# Side-chain changes in a minibinder against an archaeal helix-turn-helix protein

The target was a helix-turn-helix type 11 domain-containing protein from Candidatus Woesearchaeota.

Target sequence: MDTEAFLRTDVDGFLELVRTQKKISVPDAAKALGISQKTIQAWTDFLVEENILGIEYKFTTPFVFLIAGSEEKLDMPHLGFESKEEFYAKAKKRGLSQSQIKLLWLKYLNINKSAMKSVFFNKAKERGIDSNKADELWQQYIRYLEADEK

Starting binder sequence: SEEEEFREGLLLLMAELGFGADPNDPNLPKKVVAAIKRQKIASRERRRRLLAALAEEFGLSPEQYEEARRGID

Every structure and outcome below reflects a computed picture of the interface, and none was measured in a laboratory.

1. The first trial changed the binder's R to Y at position 7 and L to F at position 10, both in helix 1, and E to D at position 57 in helix 3. R7 had touched target I129 and hydrogen-bonded to the backbone of target R127, L10 had rested on R127, and E57 had formed salt bridges with target K123 and R127. Predicted affinity was lower, so the starting design remained the current lead. The variant could not be placed reliably, perhaps because all three changes disturbed the surroundings of R127.

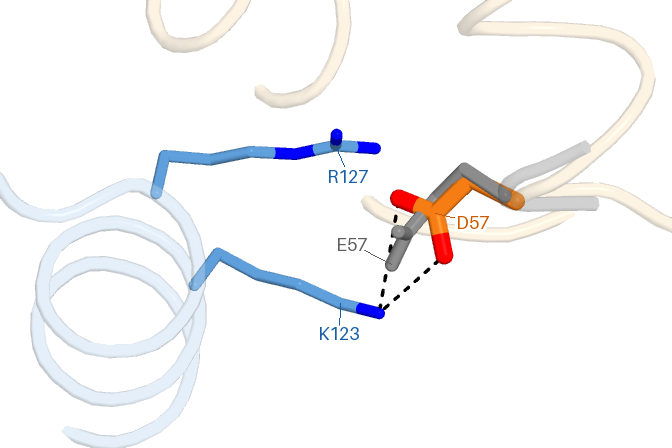
E to D at position 57 beside target K123 and R127, with the old side chain gray, the new one orange and target residues blue. Dashes in these pictures mark polar contacts in a single prediction; a bond that most other predictions lack is treated as absent in the text.

2. Next came A to V at position 15 and E to D at position 16 in helix 1, with G to A at position 18 in the following loop. A15 had lain against target F120 and Y141, E16 had grazed target S83, Y141 and Y144, and G18 had shared a backbone hydrogen bond with target F81. The result was a large predicted loss. No dependable binding mode emerged, possibly because positions 15 and 18 had little room for added bulk.

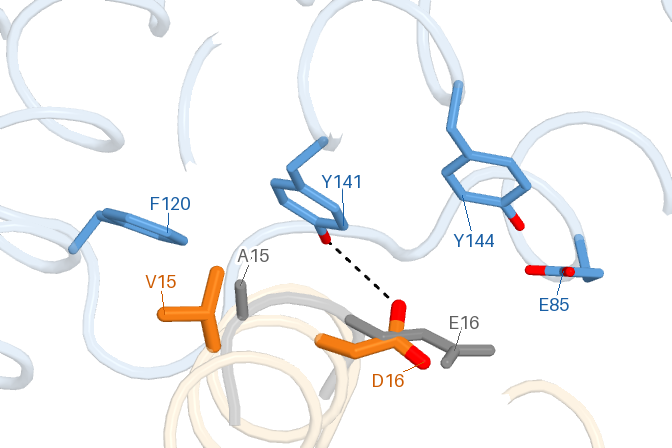
A to V at position 15 and E to D at position 16, with target F120, Y141 and Y144.

3. This trial combined E to P at position 16, A to R at position 34 in helix 2, and A to I at position 53 in helix 3. E16 had made only light contacts, A34 had no steady partner, and A53 had brushed target R127. The set was predicted to weaken binding greatly, and the binder's placement became uncertain. Proline lacks a backbone amide hydrogen and may have distorted the end of helix 1.

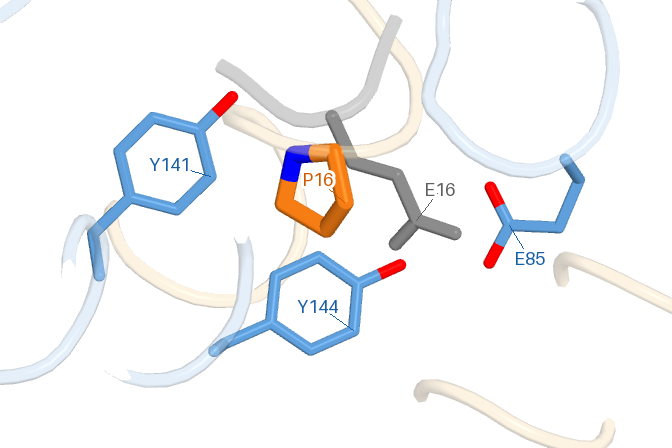
E to P at position 16, with target E85, Y141 and Y144.

4. The changes were L to A at position 11, F to A at position 19 and E to A at position 57. L11, in helix 1, had nestled among target F120, K123, A124 and I129. The loop residue F19 had covered target V119, F120 and K123, while E57 had supplied salt bridges. Predicted affinity was far lower, with no well-defined complex. Stripping away so much nonpolar surface was a likely cause.

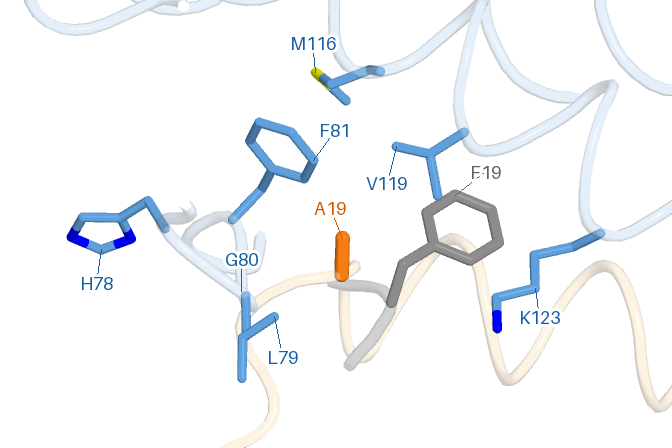
F to A at position 19, overlaid on the earlier design's pose, near target F81, V119 and K123.

5. A to F at position 15 was paired with A to L at position 53 and E to R at position 57. A15 had faced target F120 and Y141, and the other two had been near target R127. The combination was predicted to be strongly deleterious. Its contacts could not be resolved, but phenylalanine may have crowded the target's rings, and arginine may have been repelled by target K123 and R127.

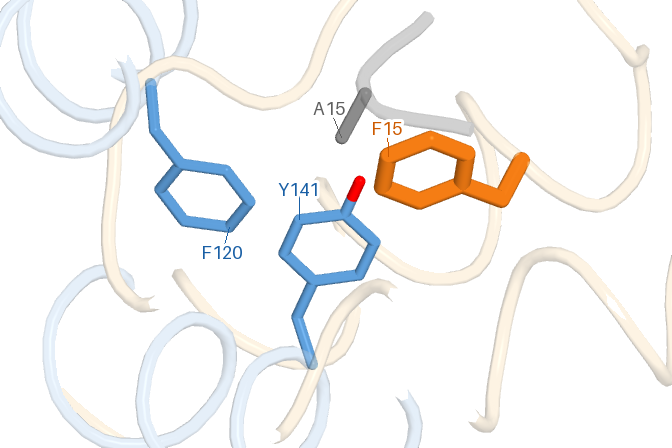
A to F at position 15, overlaid on the earlier design's pose, with target F120 and Y141.

6. The binder received L to I at position 10, F to A at position 19 and, in helix 2, K to R at position 31. L10 had touched target R127, F19 the patch around target F120, and K31 had paired with target E86. These changes were predicted to diminish binding sharply and left no trustworthy arrangement. Removal of the F19 ring, the least conservative change, was the main suspect.

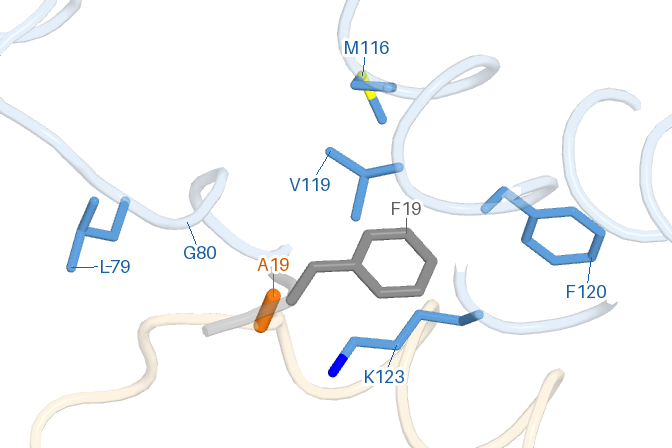
F to A at position 19, with target V119, F120 and K123.

7. Beta-branched residues entered through R to I at position 7, A to V at position 15 and F to I at position 19. R7 had contacted target R127 and I129, while A15 and F19 had both met target F120. A large predicted loss followed, leaving the starting design as the current lead. The binder found no settled position, perhaps because branching suited helix 1 poorly or isoleucine could not replace a flat ring.

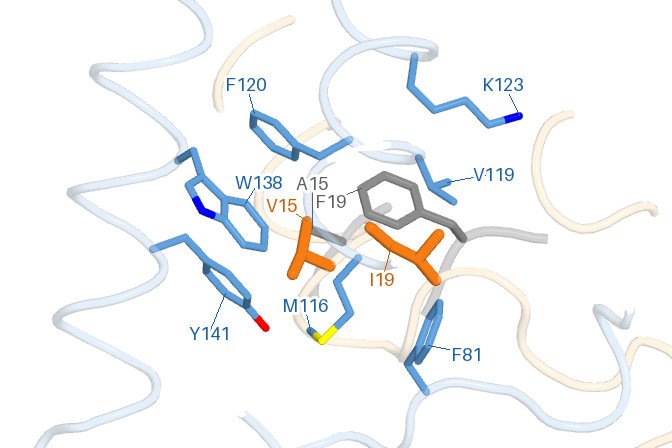
F to I at position 19 and A to V at position 15, with target V119, F120, K123 and Y141.

8. This trial made E to D at position 8 and L to F at position 11 in helix 1, plus K to R at position 30 in helix 2. E8 had paired with target K133 and touched target L137, L11 had occupied the site around target A124, and K30 had no steady partner. Predicted affinity was higher, and the variant became the current lead. D8 kept the salt bridge, while F11 retained leucine's partners and also reached target R127 and L137. Nearby, binder L12 shifted from target F120 to L137 and Q140, binder M14 replaced L10 against target R127, and binder R7 lost its hydrogen bond. Fuller packing by the ring probably helped, although that change was not tested alone.

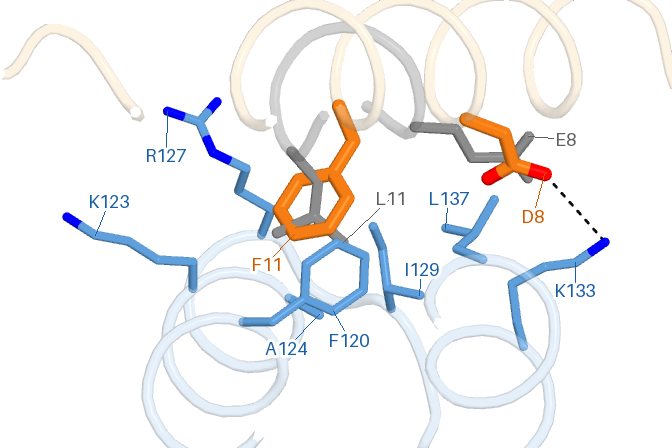
L to F at position 11 and E to D at position 8, with target F120, A124, R127, K133 and L137.

9. F to V at position 11 was tried with R to A at position 30 and R to Y at position 38 in helix 2. F11 had spanned the site between target F120 and I129, R30 had made no lasting contact, and R38 had leaned on target Y144. The trio was predicted to weaken binding severely. No credible complex formed, plausibly because valine was too short to fill the space vacated by F11.

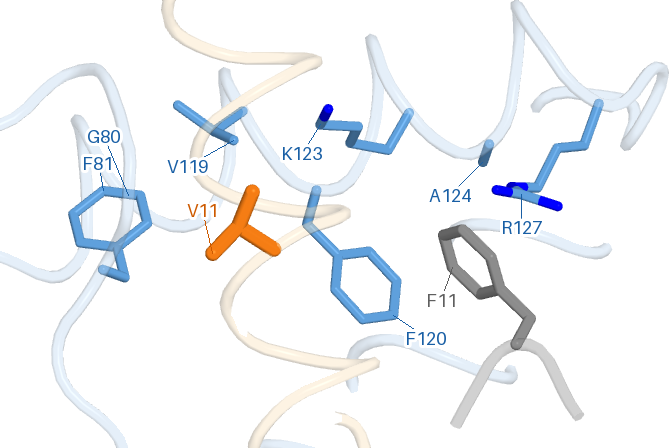
F to V at position 11, overlaid on the earlier design's pose, with target F120, K123, A124 and R127.

10. The next variant carried F to P at position 11, F to R at position 19 and K to R at position 31. Both phenylalanines had pressed against target F120 and K123, and K31 had bridged to target E86. Predicted affinity was much lower, and the binding geometry was unresolved. Proline probably disrupted helix 1, while R19 would have brought positive charge close to target K123.

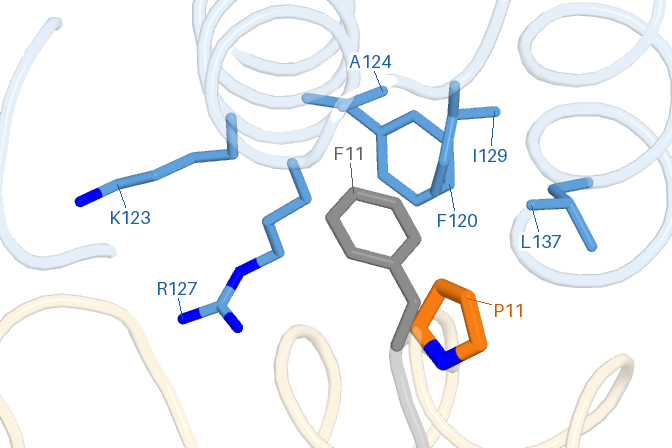
F to P at position 11, overlaid on the earlier design's pose, with target F120, A124, I129 and L137.

11. Two changes fell in helix 1: R to W at position 7 and F to K at position 11. R7 had touched target I129, which also bordered F11. The pair was predicted to be highly deleterious and gave no reliable placement. Lysine would have put a charge into a largely nonpolar site flanked by target K123 and R127, a likely penalty.

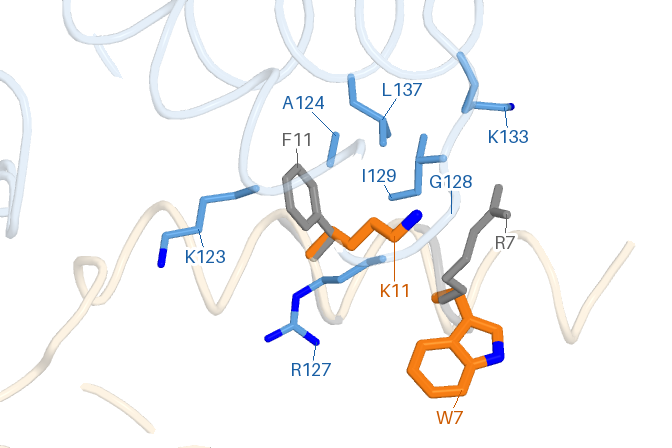
F to K at position 11 and R to W at position 7, overlaid on the earlier design's pose, with target K123, R127 and I129.

12. The loop received F to W at position 19 and G to E at position 20. F19 had rested on target F120 and K123, whereas G20 had no regular partner. The changes were predicted to strengthen binding and were carried into the current lead. W19 kept the same partners, and E20 brushed target L79 and K123. Binder E4 gained a salt bridge with target K133, and binder E16 settled against target Y141. The broader ring or the added negative charge could have contributed.

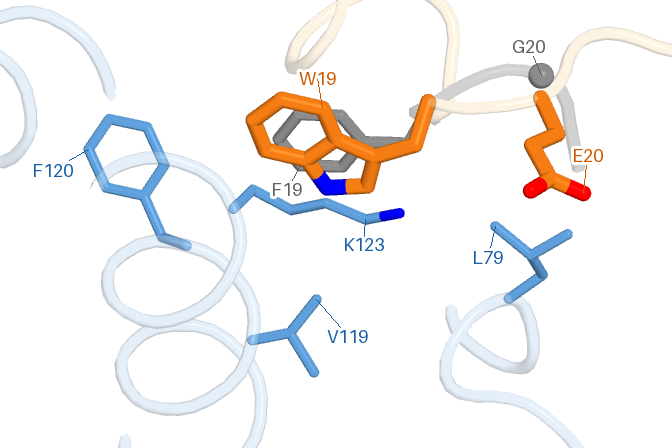
F to W at position 19 and G to E at position 20, with target L79, V119, F120 and K123.

13. F to R at position 11 accompanied E to H at position 16 and E to Q at position 57. F11 had filled the site around target A124, E16 had lain along target Y141 and Y144, and E57 had paired with target R127. The predicted loss was large, with no clear docking arrangement. As with lysine, a positive charge at position 11 seemed the likeliest cause.

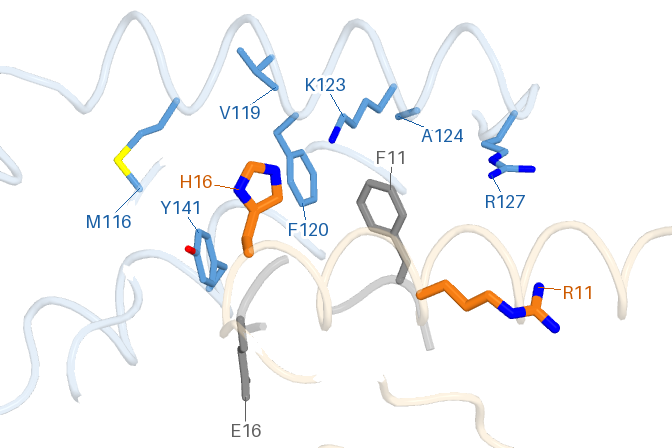
F to R at position 11 and E to H at position 16, with target F120, K123, R127 and Y141.

14. Helix 1 took E to R at position 4, L to W at position 12 and E to A at position 16. E4 had paired with target K133, L12 had met target L137, Q140 and Y141, and E16 had touched target Y141 and Y144. Together they were predicted to diminish binding greatly. The interface could not be defined; repulsion at position 4, crowding at 12 and lost packing at 16 were all possible reasons.

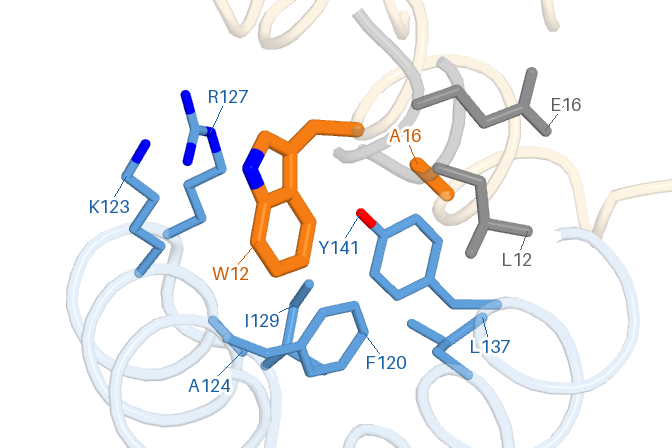
L to W at position 12 and E to A at position 16, with target F120, L137 and Y141.

15. This trial introduced R to Y at position 7, R to Q at position 30 and E to A at position 57. R7 had touched target I129, R30 had no steady contact, and E57 had bridged to target R127. Predicted affinity was far lower. None of the new residues engaged the target steadily, and binder D8 lost its packing against target K133. These losses apparently outweighed new salt bridges from binder E20 and R38 to target K123 and E85, respectively.

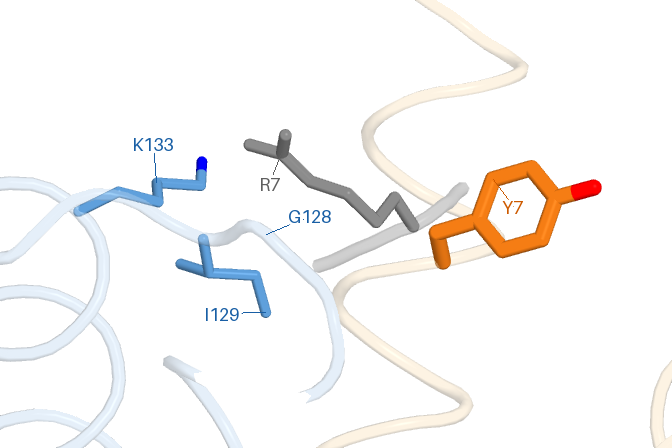
R to Y at position 7, with target G128, I129 and K133.

16. E to L at position 16 was combined with E to K at position 20 and R to I at position 38. E16 had contacted target Y141 and Y144, E20 had grazed target L79 and K123, and R38 had touched Y144. The set was predicted to be neutral, so the current lead stood. L16 and I38 preserved the tyrosine contacts, suggesting that this packing did not require charge. L16 also reached target L145 and binder Q39 met target Y144, but binder R7 left target I129.

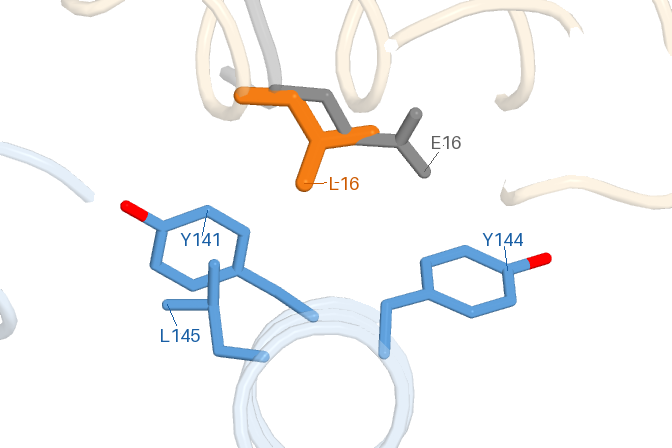
E to L at position 16, with target Y141, Y144 and L145.

17. The changes were A to P at position 21 in the loop, Q to K at position 39 in helix 2, and E to Q at position 57. Only E57 had held a steady contact, its salt bridge to target R127. The trio was predicted to boost binding and joined the current lead. P21 and K39 made no lasting contacts, Q57 merely brushed R127, and binder E4 lost its bridge to target K133. The contacts did not explain the gain, though proline may have stiffened the loop.

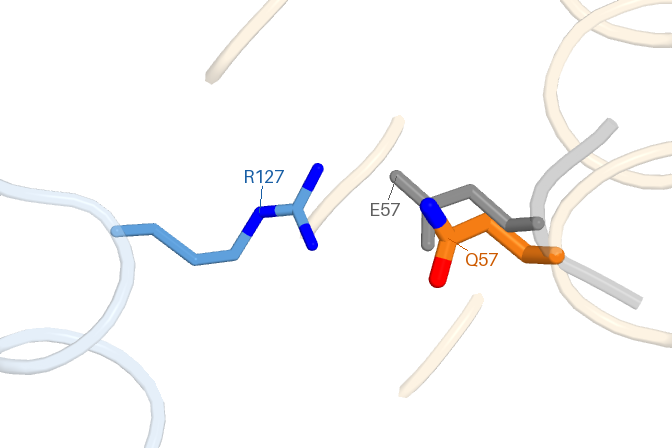
E to Q at position 57, with target R127.

18. F to Y at position 11 came with E to D at position 20 and R to M at position 38. F11 had sat among target F120, A124 and their neighbors, E20 had skimmed target K123, and R38 had touched target Y144. The outcome was a large predicted loss. Y11 hydrogen-bonded to the backbone of target F120 and A124, D20 paired with K123, and M38 added target K84 and E85. However, packing was lost between position 11 and K123, and from binder R7, D8 and E16 to target I129, K133 and Y141, respectively. Burying the hydroxyl may have cost more than its hydrogen bonds returned.

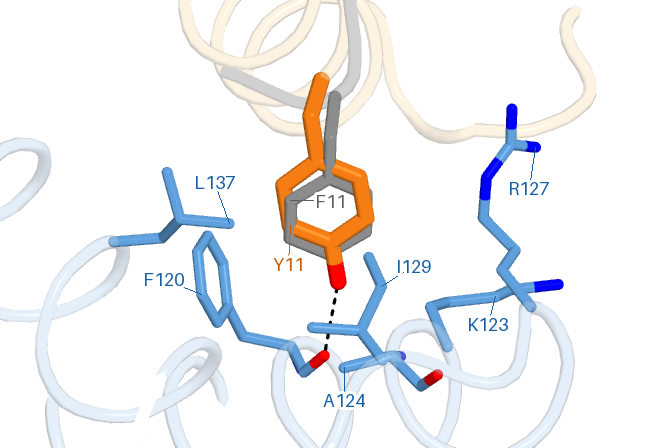
F to Y at position 11, with target F120, K123, A124 and R127.

19. This variant had D to E at position 8, F to L at position 11 and W to L at position 19. D8 had contacted target K133 and L137, and both rings had met target F120 and K123. It was predicted to be strongly deleterious and could not be positioned with confidence. Because E8 and L11 had been tolerated in the starting design, the likely problem was leucine at position 19, or losing both rings together.

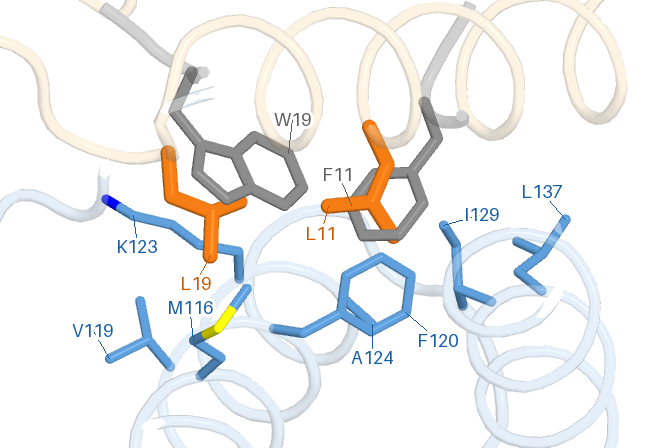
F to L at position 11 and W to L at position 19, with target V119, F120, K123 and L137.

The best design was the one from trial 17, which also carried the changes of trials 8 and 12. Its predicted affinity was far higher than that of the starting design, and its interface was modelled with confidence.

Final binder sequence: SEEEEFRDGLFLLMAELGWEPDPNDPNLPRKVVAAIKRKKIASRERRRRLLAALAEQFGLSPEQYEEARRGID

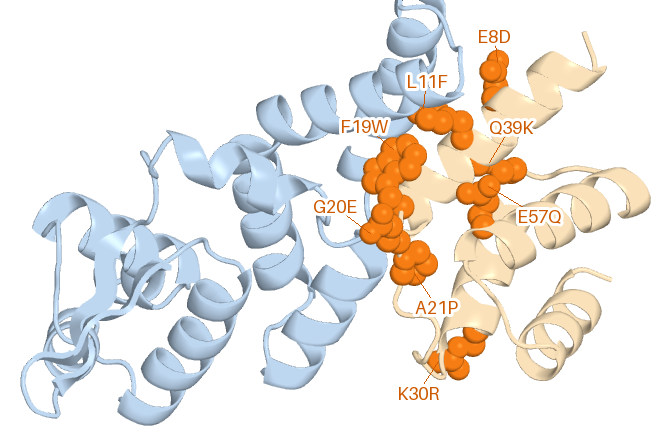
The final complex, with the target pale blue, the binder pale orange and side chains that differ from the start as orange spheres.

The predictions favored an interface carried by binder helix 1 and the following loop. Position 11 did best with phenylalanine, set among target F120, K123, A124, R127, I129 and L137, and position 19 with an aromatic ring, tryptophan in the best design, against F120 and K123. Around these, the binder kept a small A15 against target F120 and Y141, a nonpolar L12 near target L137, an acidic residue at position 8 for target K133, and R7 and M14 beside target I129 and R127. Positions 16 and 38 packed against target Y144 with either charged or aliphatic side chains, and the salt bridge at position 57 was dispensable in the glutamine-bearing best design.

The predictions disfavored variants with small, charged, proline or tyrosine residues at position 11, nonaromatic residues at 19, added bulk at 12 or 15, or proline in helix 1. Since changes always came in groups, these preferences remained inferences. Taken together, they pointed to closely fitted nonpolar packing around target F120 ahead of extra hydrogen bonds or salt bridges.